# Nanobody substitutions against a HigA family antidote protein

The target is an addiction module antidote protein, HigA family, from unclassified Cyanobacteriota.

Target sequence: MSEFPIHTESAFSPIHPGEFLADELEELEMSARQLAKALNVPANRITRILKGDCDLAANTAIRLGQYFGTSPHIWLNLQLKYDLKIERLEHGEEIEREVSRRKPAEV

Starting nanobody, numbered sequentially: QVQLAESGGGLVQPGGSLRLSCSASGGSIRFFEVGWYRQAPGKQRELVASIRLRKKRKTNYADSVKGRFTISRDNVEKRVYLEMNNLKPEDTAVYYCNAIYMITEYWGQGTQVTVSS

Here is the predicted structure of the unmutated complex.
Amino acid sequence: MSEFPIHTESAFSPIHPGEFLADELEELEMSARQLAKALNVPANRITRILKGDCDLAANTAIRLGQYFGTSPHIWLNLQLKYDLKIERLEHGEEIEREVSRRKPAEV
Amino acid sequence: QVQLAESGGGLVQPGGSLRLSCSASGGSIRFFEVGWYRQAPGKQRELVASIRLRKKRKTNYADSVKGRFTISRDNVEKRVYLEMNNLKPEDTAVYYCNAIYMITEYWGQGTQVTVSS
């Protein structure tokens, strides 16, 4: 268990993508309501993401990408990273006990 | 390419103090969060302290170091420090700087801290 890649992970600090979005809004001096208007979505969708109460899903990621002129992949990757860290933290040992490594077939 | 460098490790007697420093080179990145992690032989790497580098500065400490260690940022030199006071033998480990920007995590090579009579 000492094989810990120094260059590749911070396994102990899950950060919801809403925290990064909140940071962007603070830099732009933009409210959640202003962003929701710009994205044409209900304000509560944005506020729930900012609180970490729901996922930043593909629809929102694409709208953010359209609005900011960036790839929607950056937001989806943040959500993916968060989901994997949370799941590993909460159920990782259980999954390792329940799922065996597949042996590759010779073909 | 951004690289993190730690400095300030060494050998110190119990009750002594050290200050670790983390700096970045190879680019100008506005990190979201910087943390110090440590790994003792035979143990898993653990968070020691972290600091959110945004307008609302937030710090977090492992229970084992609260009141003894202080994480801070020097706005002039853009360095993050871990001031370690009242050091104990159980603080002996390799200490790593970690920084986060969006999906990218950066790690230093580590600096050894040894607390021994």

All structures and binding outcomes here are computed predictions, not measurements.

## p.Phe32Ile, p.Met102Phe, p.Ile103Thr

Once these substitutions are made, the predicted interaction is weaker than in the starting design, which remains the incumbent. Originally, CDR1's Phe32 lies against target Ile15, Glu19, Phe20 and Asp23. In CDR3, Met102 meets target Phe20 and Ile74, and Ile103 meets target Asn77 and Leu78. Reshaping all three may spoil the fit, but the candidate cannot be placed reliably.

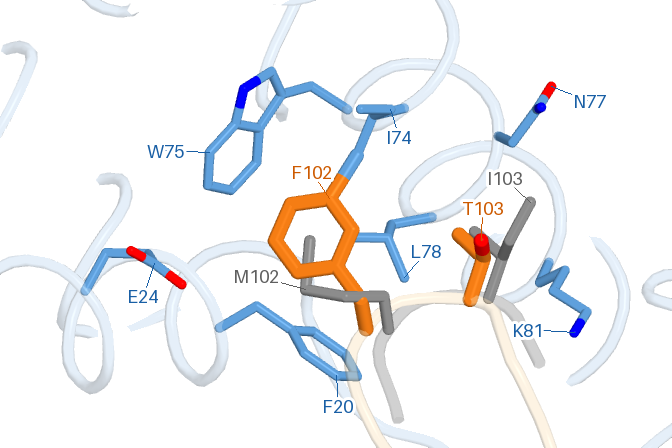
Substitutions p.Met102Phe and p.Ile103Thr near target Phe20, Ile74 and Leu78, with old side chains gray, new ones orange and target residues blue. Here and below, any dashes link polar atoms that lie close in one sampled model; some don't hold up in repeat predictions, and the text doesn't count them.

## p.Arg30Ser, p.Phe32Tyr, p.Asn98His

What this set does is reduce predicted binding. The incumbent's Arg30, in CDR1, forms salt bridges with target Asp23 and Glu27, which neutral serine cannot replace. Tyrosine adds a hydroxyl to the packed ring at binder position 32, while CDR3's Asn98 only grazes target Ser10. Lost charge is a plausible cause, though the new contacts are unresolved.

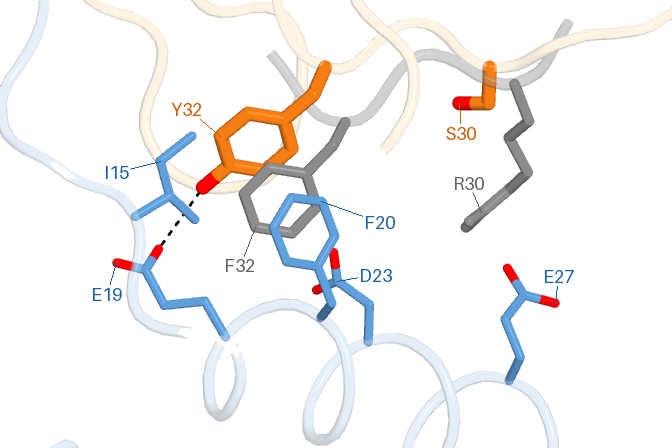
Substitutions p.Phe32Tyr and p.Arg30Ser near target Phe20, Asp23 and Glu27.

## p.Arg54His, p.Met102Val, p.Glu105Gln

The predicted call on this trio is reduced binding, with no dependable pose. The incumbent pairs Arg54 (CDR2) with target Asp23, and Glu105 (CDR3) with target Lys81 and Lys85. The candidate largely neutralizes both positions and shortens the side chain facing target Phe20 and Ile74, any of which could matter.

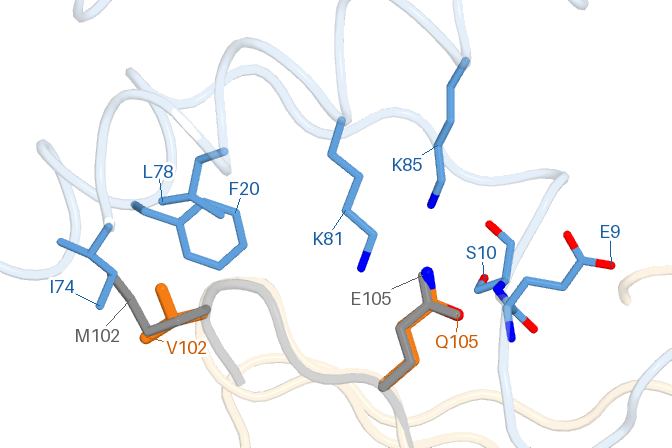
Substitutions p.Glu105Gln and p.Met102Val, overlaid on the incumbent's pose, near target Phe20, Ile74, Lys81 and Lys85.

## p.Arg57Ser, p.Met102Tyr, p.Ile103Val

With these substitutions, the predicted interaction is strengthened, and the candidate becomes the incumbent. The pose shifts. Binder Tyr102 keeps methionine's contacts with target Phe20 and Ile74, extends to Leu78 and Glu24, and hydrogen-bonds to Glu24. A ring tipped with a hydroxyl suits a hydrophobic patch with an acidic edge.

Binder Val103 still rests on target Asn77 and Leu78 but lacks isoleucine's backbone hydrogen bond to Lys81. CDR2 position 57 makes no stable contact before or after. Tyrosine looks the likeliest contributor, although it is not tested alone.

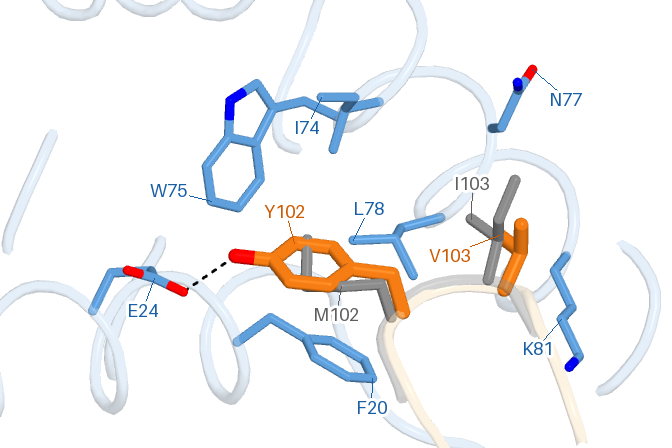
Substitutions p.Met102Tyr and p.Ile103Val near target Phe20, Glu24, Ile74 and Leu78.

## p.Phe32Lys, p.Ile100Gln

What this pair does is sharply reduce predicted binding. The incumbent's Phe32 covers target Ile15, Glu19, Phe20 and Asp23, and its Ile100, in CDR3, skims target Ile15 and Phe20. Both positions turn polar. Lysine could in principle pair with the acids, but no reliable pose emerges, so the contacts leave the drop unexplained.

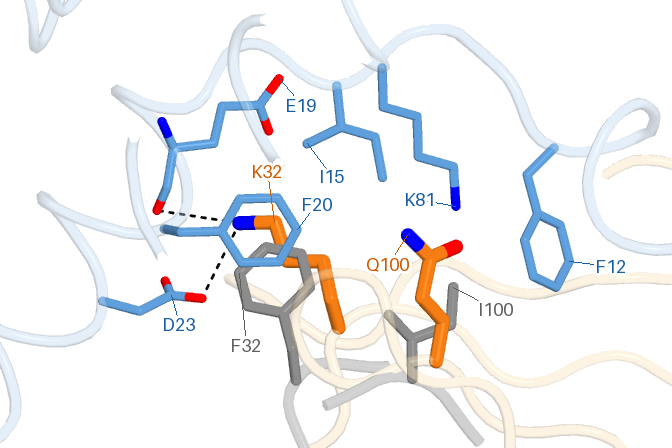
Substitutions p.Phe32Lys and p.Ile100Gln near target Ile15, Glu19, Phe20 and Asp23.

## p.Arg30Leu, p.Arg52Gly, p.Tyr102Val

The prediction for this candidate is much weaker binding, with its placement uncertain. It removes the incumbent's salt bridges from Arg30 to target Asp23 and from CDR2's Arg52 to target Glu19. Valine also lacks the reach and hydroxyl of binder Tyr102, so three interactions are at stake together.

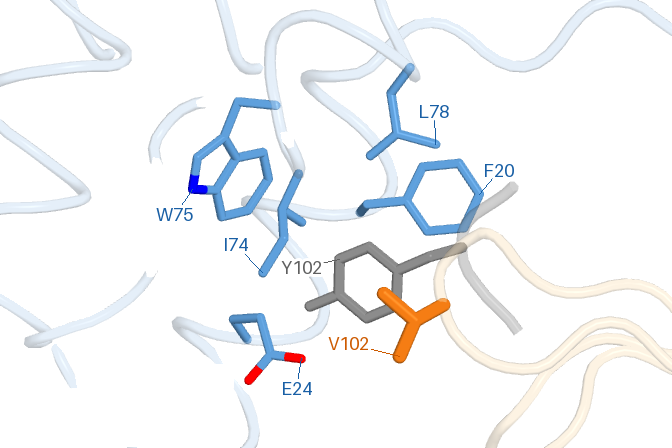
Substitution p.Tyr102Val, overlaid on the incumbent's pose, near target Phe20, Glu24 and Ile74.

## p.Phe32Lys, p.Ser50Thr

Once these two are made, the modelled interaction is badly undermined. The incumbent's Ser50, in CDR2, has no lasting target contact, which points toward the loss of Phe32's packing in this background. That remains an inference, since the candidate has no trustworthy pose.

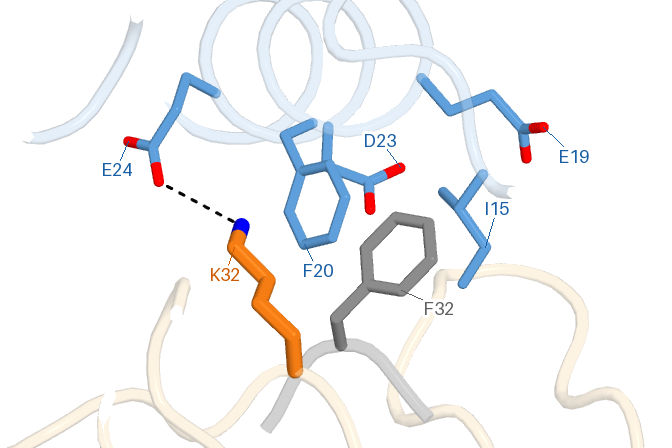
Substitution p.Phe32Lys near target Ile15, Glu19, Phe20 and Asp23.

## p.Arg30Tyr, p.Arg52Gly

What these substitutions do is cut predicted binding steeply. Binder Tyr102 stays this time, yet the model still cannot settle on a pose. Neither tyrosine nor glycine can reproduce the arginines' salt bridges to target Asp23 and Glu19, suggesting that this acidic helix needs positive partners.

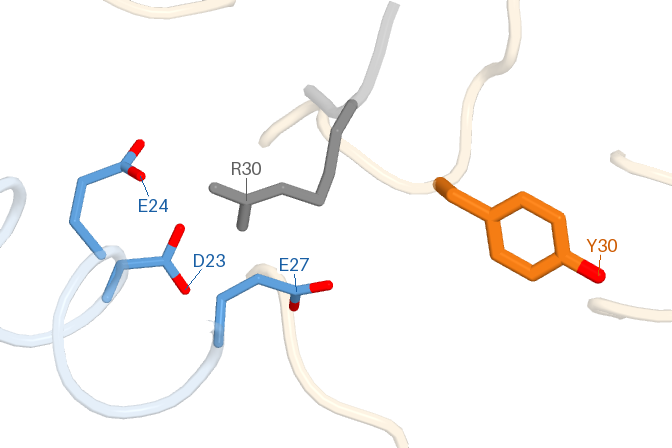
Substitution p.Arg30Tyr, overlaid on the incumbent's pose, near target Asp23, Glu24 and Glu27.

## p.Arg30Phe, p.Lys56Arg, p.Tyr102Phe

The predicted call here is greatly reduced binding. The incumbent's Lys56, in CDR2, only brushes target Glu26, and arginine keeps its charge. The phenylalanines are more suspect, as one removes Arg30's bridge to target Asp23 and the other removes the hydroxyl Tyr102 offers target Glu24. No firm pose is available to confirm this.

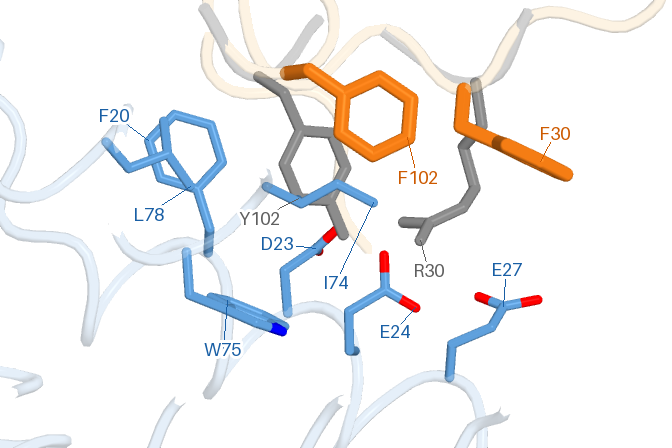
Substitutions p.Tyr102Phe and p.Arg30Phe, overlaid on the incumbent's pose, near target Asp23, Glu24 and Glu27.

## p.Arg52Lys, p.Tyr102Ile, p.Glu105Ser

With this trio in place, the predicted interaction is severely weakened and the pose unresolved. Lysine retains the charge that binder Arg52 presents to target Glu19. However, isoleucine cannot supply Tyr102's hydrogen bond to target Glu24, and serine forfeits Glu105's salt bridge to target Lys81. Their separate costs are unknown.

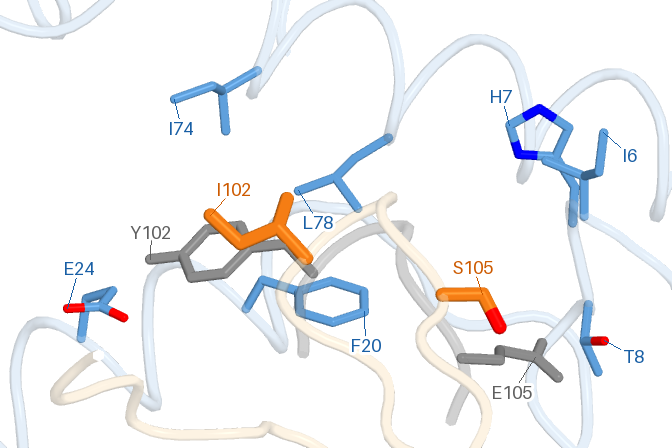
Substitutions p.Tyr102Ile and p.Glu105Ser, shown with target Phe20, Glu24, Ile74 and Leu78.

## p.Arg30Trp, p.Val103Pro

What this pair does is lower predicted binding drastically. Tryptophan offers bulk but no charge where the incumbent's Arg30 meets target Asp23 and Glu27. Proline constrains the CDR3 backbone where Val103 sits against target Asn77 and Leu78. Either might account for the lack of a clear pose.

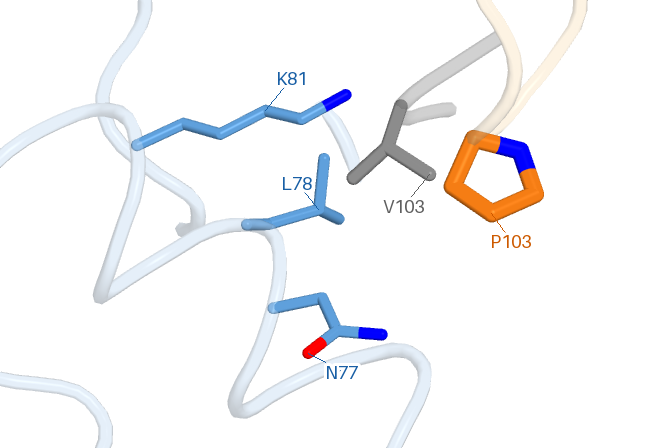
Substitution p.Val103Pro near target Asn77, Leu78 and Lys81.

## p.Arg30Met, p.Arg54Lys, p.Ile100Val

The prediction is far weaker binding, and the new contacts cannot be assigned. Two changes are conservative, at the incumbent's Arg54, now simply resting on target Asp23, and its lightly engaged Ile100. Methionine resembles Arg30 in flexibility but cannot form its salt bridge, again suggesting that charge matters there.

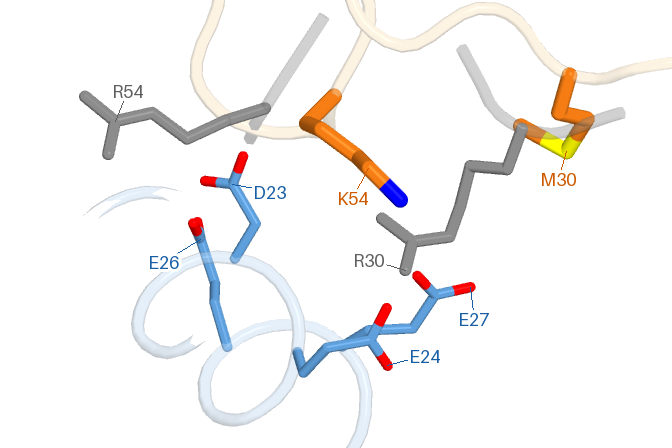
Substitutions p.Arg54Lys and p.Arg30Met near target Asp23, Glu26 and Glu27.

## p.Arg30Trp, p.Glu105Tyr

Once both are made, the computed interaction is heavily undermined, leaving no credible pose. Aromatic rings replace the incumbent's Arg30, which pairs with target Asp23, and Glu105, which pairs with target Lys81. Extra surface apparently does not make up for the missing charges.

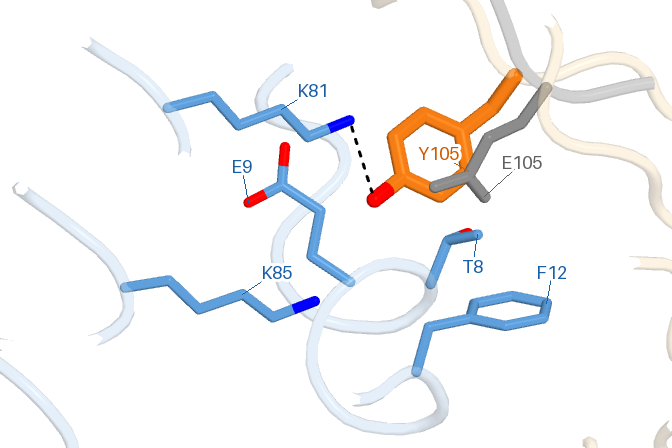
Substitution p.Glu105Tyr near target Phe12, Lys81 and Lys85.

## p.Arg54Leu, p.Tyr102Asp

What these two do is greatly reduce expected binding. Leucine removes the positive charge of binder Arg54 beside target Asp23. Aspartate puts a short acid where Tyr102 covers target Phe20, Ile74 and Leu78 and bonds to Glu24. Lost packing and repulsion are both plausible, though the placement is too uncertain to tell.

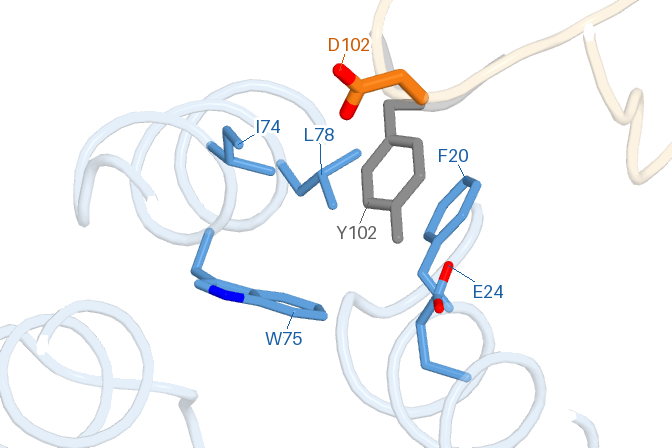
Substitution p.Tyr102Asp, overlaid on the incumbent's pose, near target Phe20, Glu24 and Leu78.

## p.Arg30Tyr, p.Arg52Phe, p.Tyr102Val

The predicted call is much poorer binding, without a reliable pose. The incumbent's salt bridges to target Asp23 and Glu19 are given up, along with its tyrosine at Glu24. Phenylalanine at binder position 52 rescues this kind of combination no more than glycine does, so size alone seems insufficient.

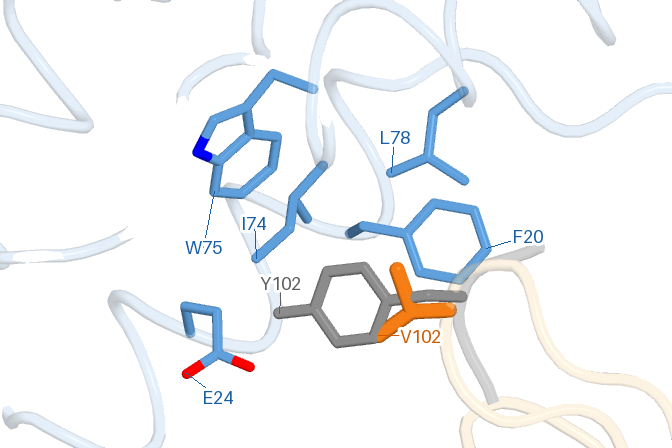
Substitution p.Tyr102Val, overlaid on the incumbent's pose, near target Glu24, Ile74 and Leu78.

## p.Phe32Lys, p.Lys55Val, p.Ile100Gln

With these substitutions, the predicted interaction is greatly strengthened, and the candidate takes over as incumbent. The pose shifts. Binder Lys32 retains phenylalanine's packing on target Ile15, Phe20 and Asp23 while adding salt bridges to Glu19 and Asp23. In CDR2, Lys55 only skims target Glu26 and Glu29, whereas Val55 sits against Ala22, Asp23 and Glu26, with a backbone hydrogen bond to Asp23.

Binder Gln100 remains marginal, and Arg52 gains hydrogen bonds to target Ser13 and packing on Ile15. Because p.Phe32Lys with p.Ile100Gln fares so poorly on the same incumbent, p.Lys55Val makes the difference in this combination. The compact valine may let CDR2 settle against the helix in a pose that suits Lys32.

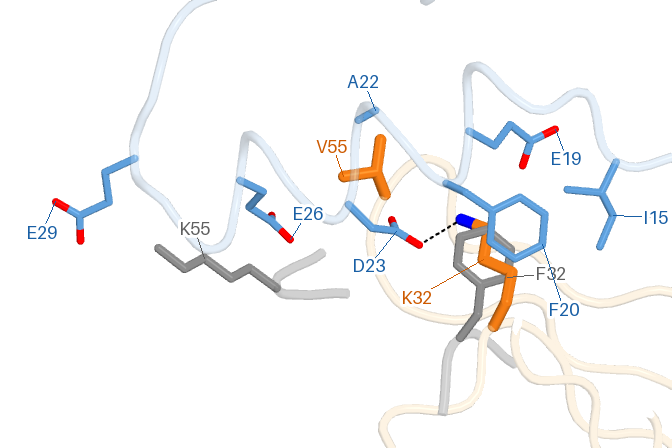
Substitutions p.Phe32Lys and p.Lys55Val near target Glu19, Ala22, Asp23 and Glu26.

## p.Arg54Tyr, p.Val103Ile

What this pair does is sharply reduce predicted binding, and the pose becomes indeterminate. The incumbent's Arg54 hydrogen-bonds to the backbone of target Asp23, and its Val103 fits against target Asn77, Leu78 and Lys81, with a backbone hydrogen bond to Lys81. Isoleucine is accommodated in the starting design, so tyrosine is the likelier cause, though the pose has since moved.

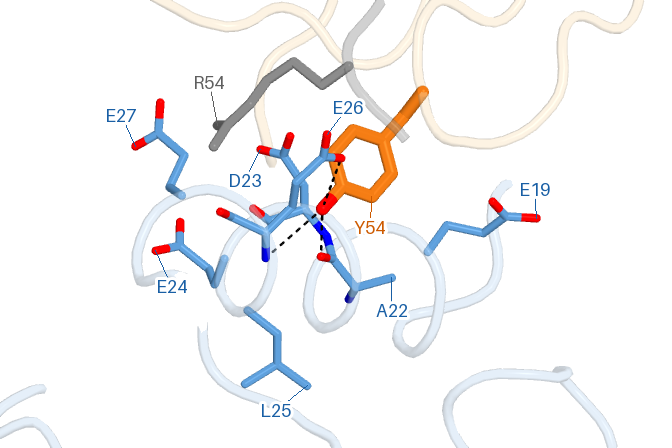
Substitution p.Arg54Tyr near target Asp23, Glu26 and Glu27.

## p.Ser50Thr, p.Lys58Glu

The prediction for this pair is enhanced binding, making the candidate the new incumbent. Binder Thr50 touches target Phe12, as serine now does, with an added methyl that may improve the fit. CDR2's Lys58 grazes target Ser13, while Glu58 has no persistent contact. Elsewhere, binder Lys56 gains a salt bridge to target Glu19, and Tyr102 loses contact with target Trp75. The benefit may be indirect and cannot be assigned to either substitution.

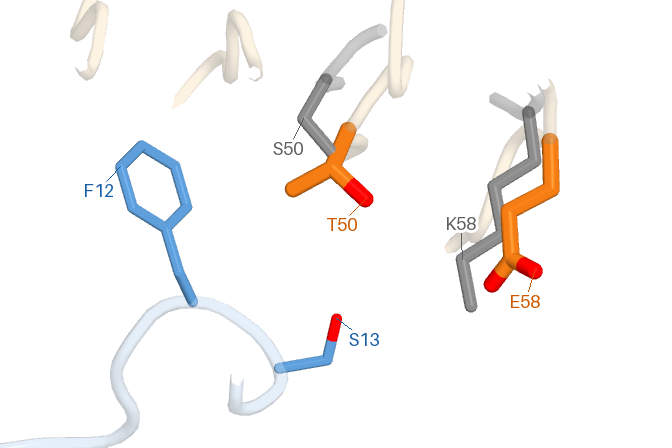
Substitutions p.Ser50Thr and p.Lys58Glu, shown with target Phe12 and Ser13.

## p.Glu33Ile, p.Arg52Ile

Once these are made, the predicted interaction is severely undermined, with no dependable pose. The incumbent's Glu33, in CDR1, lies against target Phe12 and Ile15, where isoleucine might seem suitable. Its Arg52, however, hydrogen-bonds to target Ser13 and forms a salt bridge with Glu19. Isoleucine can do neither, which probably contributes.

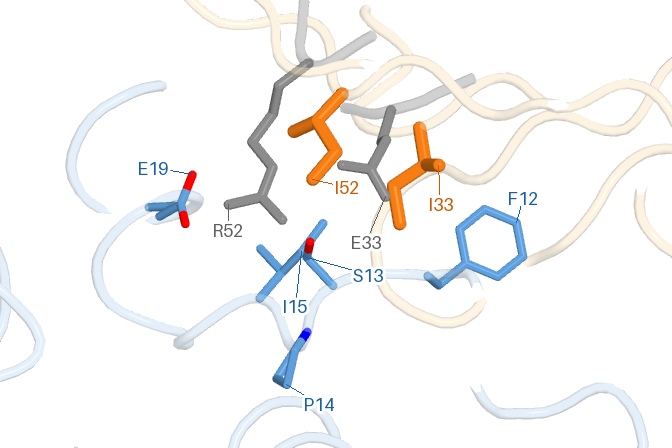
Substitutions p.Arg52Ile and p.Glu33Ile near target Phe12, Ser13, Ile15 and Glu19.

## The final design and what the target favors

The best design carries p.Phe32Lys, p.Ser50Thr, p.Lys55Val, p.Arg57Ser, p.Lys58Glu, p.Ile100Gln, p.Met102Tyr and p.Ile103Val. Its predicted binding is far better than the starting design's, with moderate confidence in the interface.

Final sequence: QVQLAESGGGLVQPGGSLRLSCSASGGSIRFKEVGWYRQAPGKQRELVATIRLRVKSETNYADSVKGRFTISRDNVEKRVYLEMNNLKPEDTAVYYCNAQYYVTEYWGQGTQVTVSS

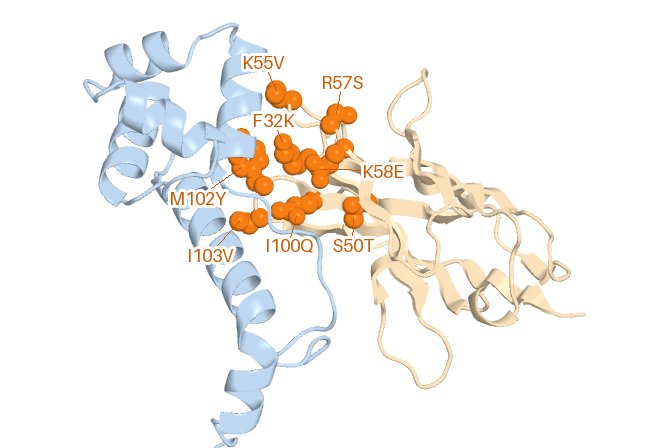
The final complex, with the target pale blue, the binder pale orange and side chains that differ from the start as orange spheres.

The predictions favor long, positive side chains along the target's acidic helix. Binder Lys32, Arg52 and Lys56 pair with target Glu19, Lys32 also with Asp23, and Arg30 and Arg54 with Glu27. Charge is not needed everywhere, since the gain with Lys32 appears only alongside compact Val55.

In CDR3, they favor Tyr102 covering target Phe20, Ile74 and Leu78 while bonding to Glu24, small hydrophobic Val103 against Asn77 and Leu78, and acidic Glu105 opposite Lys81. Target Phe12 is surrounded by binder Glu33, Thr50, Asn98 and Glu105, with framework Tyr37 bonding to its backbone.

The changes to avoid are stripping charge from binder positions 30, 52, 54 and 105, and replacing Tyr102. Every candidate that does so is predicted to bind worse, although each carries several substitutions, so the individual costs remain inferred.